A tryptophan on one of the target's helices is the most distinctive residue of this site, a broad aromatic side chain among leucines, threonines and acidic residues. The target is a LysR family transcriptional regulator from Burkholderiales, possibly just one domain of it, and the binder is a 120-residue nanobody. Every structure here was predicted, and every verdict on binding was computed from those structures rather than measured.

Target sequence: MQATTASRASATRAASASHHDDDADLRAYNAVFSELGLRFRWHIETLHWLNSLEADCEKTRIALYLETCQPHLLNAYDADFLSQLIYSKKHEHCRCFMELNMR

Starting design: QVQLQESGGGLVQPGGSLRLSCTASESTLGILLMGWYRQISGKERELVARISYSDRLIDYSDSVKGRFTITRDNTKNTVYLQMNSLKRGDTAVYYCNAIKYEGYLFRDIWGQGTQVTVSS

Co-folded model of the target and the binder:
């Protein structure tokens, strides 16, 4: 249970005041990908690596992934647009998941 | 298999300049970052500079900011490190690095390393 909090990305986030649950983030991202009809999924190691980039903007990490790993999607969508959409929906899912777990 | 070909190391006097280049052998599809690390004798390998495909992320270590510039030419699958105002403390083996996403995993690809020596 303690290994996820000892990751390098977790240590970096510990400097912020925010509590963070990588498993919840992973579930939220993959739910958003499914909802949008996207055919890729992230593994926990994908999320950990992206979080280790120390680029402070979560949207930048999403855009990097899209431009590099899913460039075919960018024939129809601007990377900034799609990364903003994913980011916004992911935070909706994270809020709802946290509310359910509080009950 | 992606391989990295480095060039441009050598011996320079303090205050001098060198330009390193690193070329990926194949398409950069799935390569999120390319950049340079260095290993100063007796120390662990450390980041010098790295750059993403679209310049969304450009990182420099504090010790090289303002003196080193990383650029990328995507048409040649090449990154360049322009090193100006070199100091004796910049003496190290410089390694090109690429981070490739492949099979849901991120993998480090390393060049062979090139020696940079700053000495009068």
């Amino acid at each position: 249970m303690q290994a996820t909090t000892a990751s390098r990305a977790s240590a970096t986030r510990a400097a912020s005041a925010s509590h963070h649950d990588d498993d919840a983030d992973l579930r939220a991202y993959n739910a958003v990908f499914s909802e949008l009809g996207l055919r890729f999924r992230w593994h926990i190691e994908t999320l950990h690596w992206l979080n280790s980039l120390e680029a402070d903007c979560e949207k930048t990490r999403i855009a990097l992934y899209l431009e590099t790993c899913q460039p075919h999607l960018l024939n129809a969508y601007d990377a900034d647009f799609l990364s903003q959409l994913i980011y916004s929906k992911k935070h909706e899912h994270c809020r709802c998941f946290m509310e359910l777990n509080m009950r | 298999q992606v391989q990295l070909q480095e060039s441009g190391g050598g011996l320079v006097q303090p205050g001098g300049s060198l330009r390193l280049s690193c070329t990926a052998s194949e398409s950069t599809l799935g390569i999120l970052l390319m950049g340079w690390y260095r290993q100063i004798s007796g120390k662990e390998r450390e980041l010098v500079a790295r750059i993403s495909y679209s310049d969304r992320l450009i990182d420099y270590s504090d010790s090289v900011k303002g003196r080193f510039t990383i650029t990328r030419d995507n048409t040649k699958n090449t990154v360049y490190l322009q090193m100006n105002s070199l100091k004796r403390g910049d003496t190290a083996v410089y390694y090109c690095n690429a981070i490739k996403y492949e099979g849901y995993l991120f993998r480090d690809i390393w060049g062979q390393g090139t020696q940079v020596t700053v000495s009068s």

Residues are numbered sequentially along each chain, without an antibody numbering scheme. Each trial made substitutions in the binder and was compared with the best design up to that point, called the working design.

## Trial 1: positions 33 and 99

The substitutions were L to G at position 33 in CDR1 and I to W at position 99 in CDR3. Both original side chains rested against the target's W49. Predicted binding was far weaker, and the variant could not be placed reliably. Glycine may have left a gap beside the ring, or the added tryptophan may have crowded it.

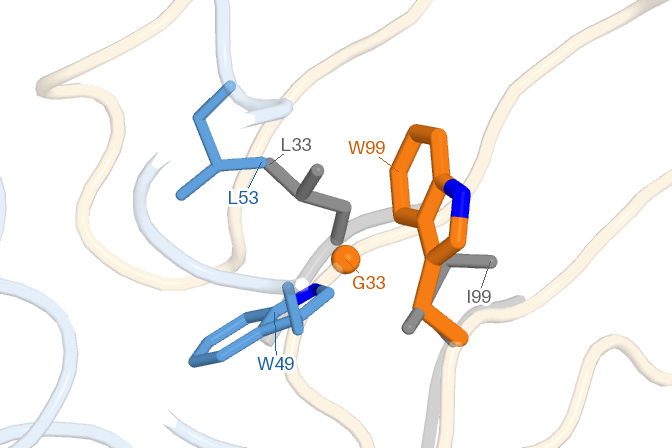
L33G and I99W near target W49 and L53, with old side chains gray, new ones orange and target residues blue. Only one of the repeated predictions is pictured each time, with dashes for its possible hydrogen bonds; the text counts only contacts that most of the models share.

## Trial 2: positions 50 and 101

R to Y at position 50 in CDR2 came with Y to G at position 101 in CDR3. R50 grazed target L53, while Y101 lay against target T46, Y65 and C69. The pair was predicted to be highly deleterious, with no dependable pose. A bulky ring at 50 or a more flexible CDR3 could have been responsible.

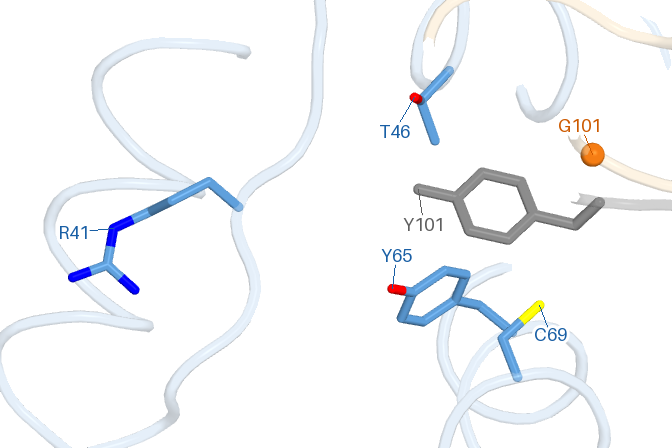
Y101G laid onto the earlier pose, with target R41, T46, Y65 and C69.

## Trial 3: positions 30 and 57

This trial combined G to Y at position 30 in CDR1 with L to I at position 57 in CDR2. G30 formed a backbone-to-backbone hydrogen bond with target T68, and L57 touched target A55 and L64. The change was predicted to be neutral, so the starting design stayed. Y30 met target C69, I57 met target D56, and binder L32 reached target L64. The gains and losses may have balanced.

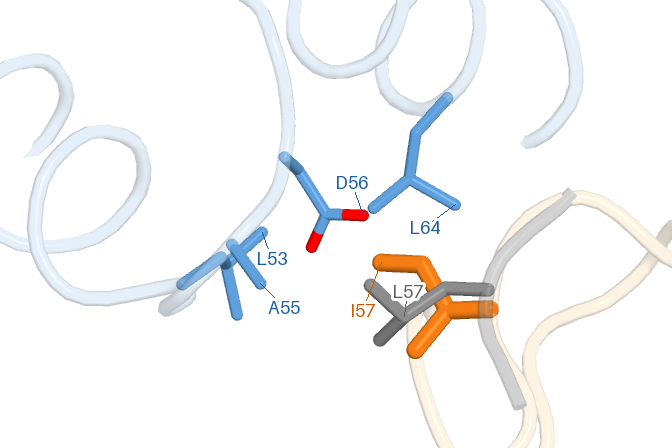
L57I beside target L53, A55, D56 and L64.

## Trial 4: positions 56 and 104

Next came R to I at position 56 in CDR2 and Y to T at position 104 in CDR3. R56 lay along target A63 and E67 and formed salt bridges with E67 and D80, while Y104 leaned on target H43. The variant was expected to be a weaker binder, and its placement was uncertain. Isoleucine cannot pair with carboxylates, a plausible cost, although the lost ring at 104 may also have mattered.

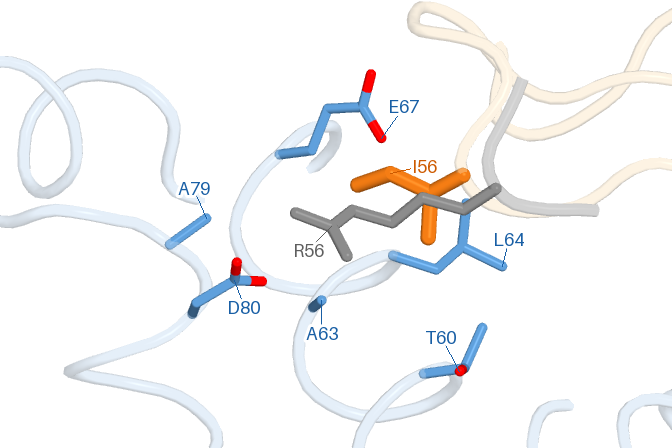
R56I with target T60, A63, L64, E67, A79 and D80.

## Trial 5: position 52

The only substitution was S to Q at position 52 in CDR2, where serine brushed target L64. It was predicted to be very harmful and left no reliable pose. So faint a contact hardly explains this, but there may have been no room for a longer polar side chain.

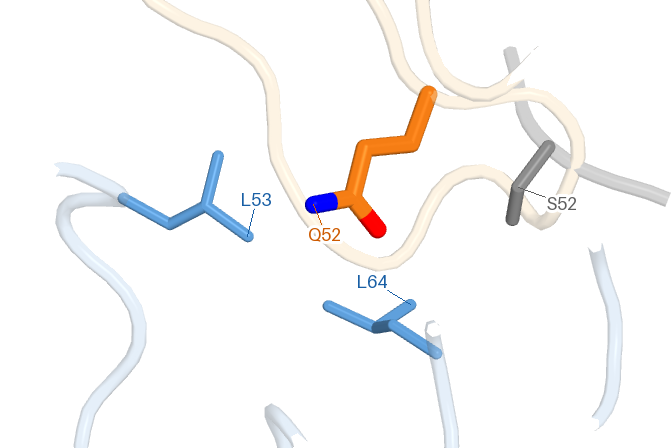
S52Q near target L53 and L64.

## Trial 6: positions 32 and 50

L to W at position 32 in CDR1 was paired with R to E at position 50. L32 sat against target W49 and T68, and R50 was at the fringe of target L53. Predicted binding fell sharply, with no convincing complex. Tryptophan may have been too large for this spot, and the charge reversal brought another acid toward an already acidic site.

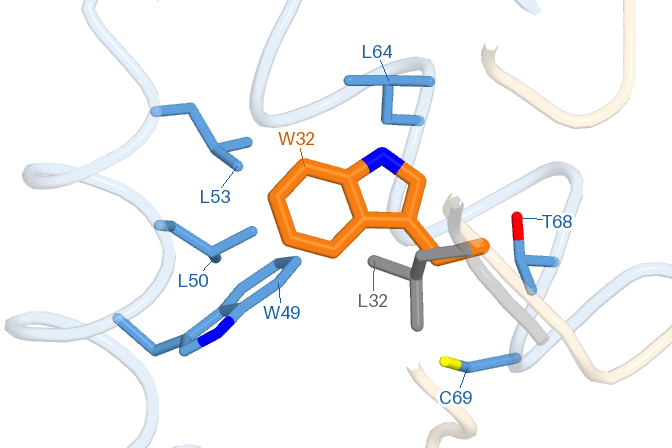
L32W laid onto the earlier pose, among target W49, L50, L53, L64, T68 and C69.

## Trial 7: positions 53 and 101

The substitutions were Y to R at position 53 in CDR2 and Y to N at position 101. Y53 had no consistent target contact, whereas Y101 touched target T46, Y65 and C69. This variant was expected to be a stronger binder and became the working design.

The pose shifted. N101 kept only target C69, and R53 found no lasting partner. Binder L32 gained target L64 and binder F106 gained C69, while binder L29 slipped off target P71 and binder G30 lost its hydrogen bond. A smaller residue at 101 may have let the loops settle differently, or the added positive charge may have suited the acidic surface. Evidently the ring at 101 was dispensable.

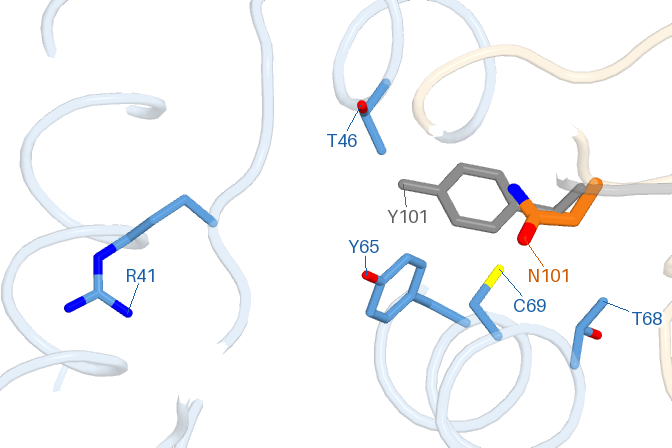
Y101N with target R41, T46, Y65, T68 and C69.

## Trial 8: positions 32 and 57

L to I at position 32 accompanied L to A at position 57. L32 now touched target L53, L64 and T68, and L57 touched target A55 and L64. Together they were expected to hurt badly, and no trustworthy pose emerged. Isoleucine's branch near the backbone may have fitted poorly, or alanine at 57 may have surrendered too much hydrophobic contact.

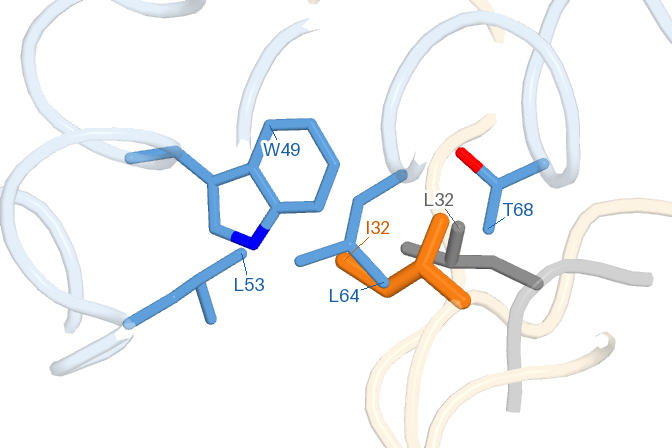
L32I among target W49, L53, L64 and T68.

## Trial 9: positions 106 and 108

Both substitutions lay in CDR3: F to L at position 106 and D to F at position 108. F106 contacted target W49, L50 and C69, while D108 had no regular partner. Predicted binding was much weaker, and the binder's position was unresolved. Leucine probably covered the hydrophobic patch less well than a flat ring, though F108 could also have disturbed the loop.

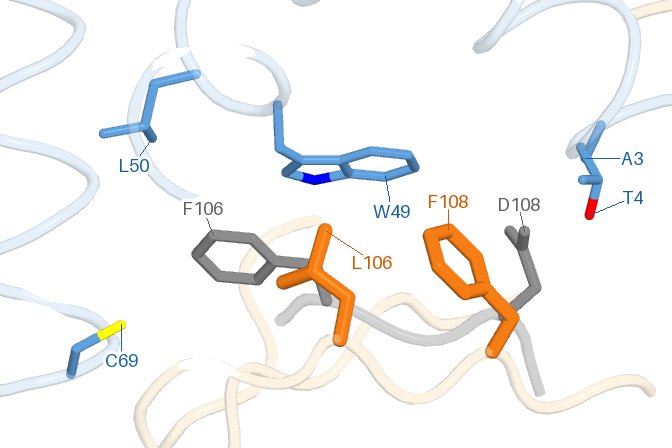
F106L and D108F laid onto the earlier pose, with target A3, T4, W49, L50 and C69.

## Trial 10: positions 33 and 104

This trial made L to R at position 33 and Y to R at position 104. L33 only skimmed target L53. Y104 rested on target H43, and its backbone hydrogen-bonded to target T46. The combination was predicted to be strongly deleterious and gave no reliable complex. One possible cause was a charge at 33, close to hydrophobic target surface.

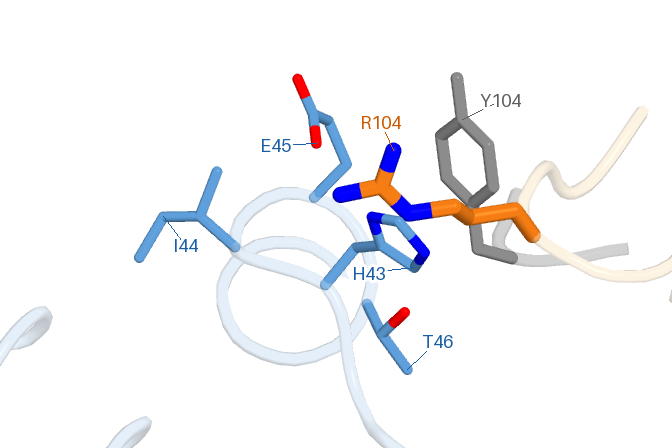
Y104R laid onto the earlier pose, beside target H43, I44, E45 and T46.

## Trial 11: positions 54 and 57

In CDR2, S to Y at position 54 came with L to T at position 57. S54 hydrogen-bonded to target E67, and L57 lay against target A55 and L64. A far weaker binder was expected, with no settled pose. Tyrosine could hardly put its hydroxyl where serine's had been, and threonine offered less nonpolar surface, so either may have contributed.

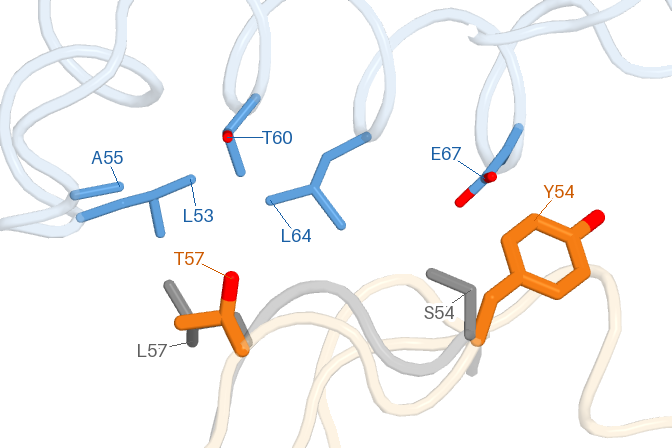
S54Y and L57T laid onto the earlier pose, with target L53, A55, T60, L64 and E67.

## Trial 12: positions 29 and 104

L to V at position 29 in CDR1 was combined with Y to R at position 104. L29 lightly touched target E67 and T68, and Y104 still engaged target H43 and T46. The pair was predicted to be harmless but brought no gain, and it was not kept. V29 reached target P71, while R104 retained H43 without the backbone bond. Binder D59 also came near the like-charged target E54. Tolerance of R104 here pointed to R33 as the likelier problem in trial 10.

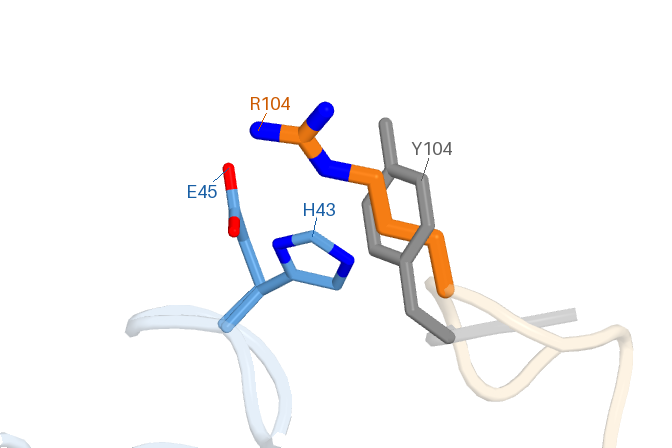
Y104R near target H43 and E45, with the old binder laid onto the new pose.

## Trial 13: positions 54 and 59

The substitutions were S to N at position 54 and D to V at position 59, both in CDR2. S54 held its hydrogen bond to target E67, and D59 just reached target L53. They were expected to hurt greatly, and the pose became unreliable. Asparagine can donate hydrogen bonds, but perhaps not at serine's short reach. The effect of V59 could not be separated out.

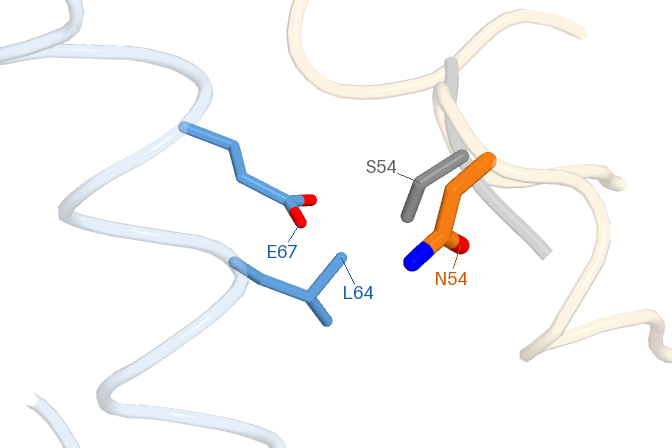
S54N laid onto the earlier pose, near target L64 and E67.

## Trial 14: positions 56 and 108

R to S at position 56 was joined by D to T at position 108. R56 ran along target A63, L64 and E67 and paired with the charges of E67 and D80, while D108 had no stable contact. Predicted binding was far weaker, without a credible pose. As in trial 4, the missing salt bridges were the likeliest explanation, though again a second substitution was present.

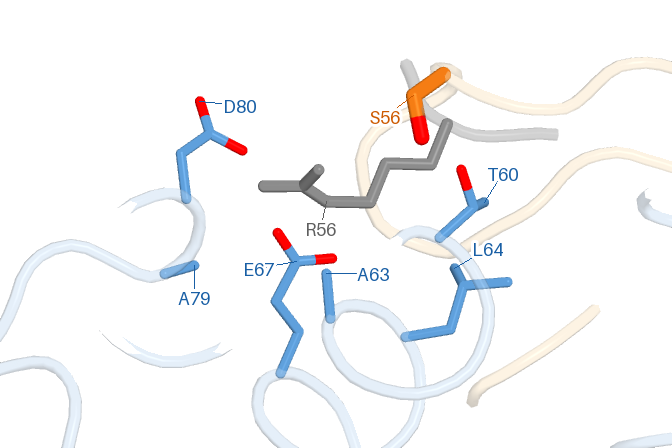
R56S laid onto the earlier pose, with target T60, A63, L64, E67, A79 and D80.

## Trial 15: positions 32 and 108

This trial paired L to A at position 32 with D to N at position 108. L32 touched target L53, L64 and T68, and D108 stood clear of any steady contact. The result was predicted to be highly beneficial and became the working design.

A32 sat against target W49 and T68, and N108 still had no regular partner. Binder R56 stopped packing against target L64 and E67 but kept its salt bridges. A small residue at 32 may have let CDR1 nestle closer, consistent with the poor predictions for the tryptophan and isoleucine variants. Removing a negative charge at 108 may also have helped.

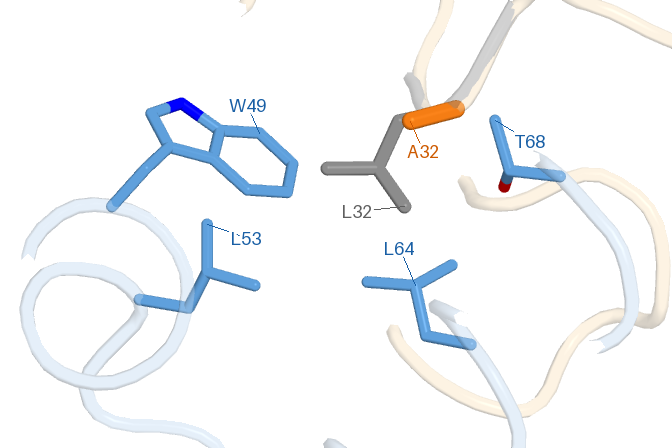
L32A among target W49, L53, L64 and T68.

## Trial 16: positions 29 and 104

L to Y at position 29 came with Y to Q at position 104. L29 was back against target P71. Y104 touched target H43 and E45 and bonded through its backbone to target T46. The variant was expected to be a much weaker binder.

Y29 made no consistent contact. Q104 kept H43 and the backbone bond, and added hydrogen bonds to target T46 and the backbone of target R41 and H43. These perhaps failed to repay the lost packing, since polar groups must shed water before they bond.

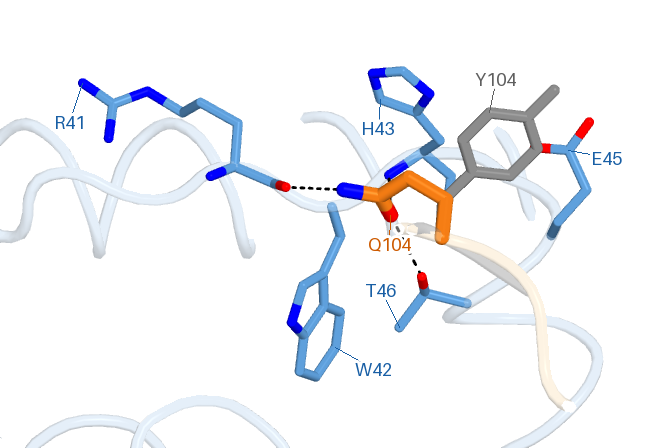
Y104Q with target R41, W42, H43, E45 and T46.

## Trial 17: position 57

L to I at position 57 was made alone, with leucine now touching target L53 and A55. It was predicted to be helpful and was carried forward. I57 lay against target D56, T60 and L64, and binder R56 gained contact with T60. Isoleucine's shape seemed to suit this pose better. The same substitution had been part of a neutral pair in trial 3, so its value may have depended on the surrounding residues.

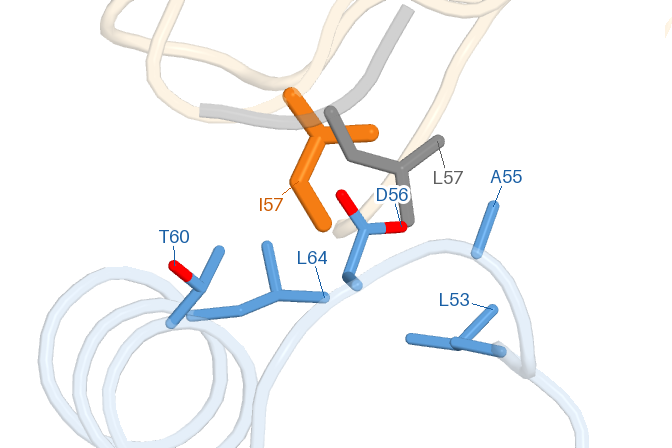
L57I beside target L53, A55, D56, T60 and L64.

## What the target wants

The best design came from trial 17 and carried L32A, Y53R, L57I, Y101N and D108N. Its interface was modelled with confidence, and its predicted binding was far stronger than that of the starting design.

Final design: QVQLQESGGGLVQPGGSLRLSCTASESTLGIALMGWYRQISGKERELVARISRSDRIIDYSDSVKGRFTITRDNTKNTVYLQMNSLKRGDTAVYYCNAIKNEGYLFRNIWGQGTQVTVSS

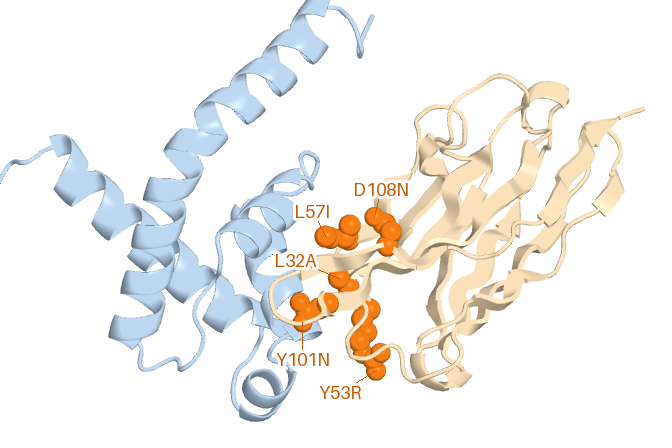
The final complex, with the target pale blue, the binder pale orange and the side chains that differ from the start as orange spheres.

The predictions favored a hydrophobic cover for target W49, supplied by binder A32, L33, I99 and F106, with a small side chain at 32 and an aromatic one at 106. At the target's acidic patch they favored binder R56, pairing with E67 and D80, and the short hydroxyl of binder S54, bonding to E67. The backbone of binder R53 also bonded to E67 in the final model.

Around this core, the preferred design had isoleucine at 57 against target T60 and L64, an aliphatic residue at 29 on target P71, and asparagine at 101 by target C69. Binder Y104 and L105 covered target H43 and E45, although arginine was tolerated at 104 in one pairing.

The predictions argued against larger residues at binder positions 32, 52 and 54, glycine or a positive charge at 33, a short side chain at 57, and the loss of arginine at 50 or 56. Only the effects at 52 and of isoleucine at 57 were isolated, so the other preferences remain inferences from paired substitutions.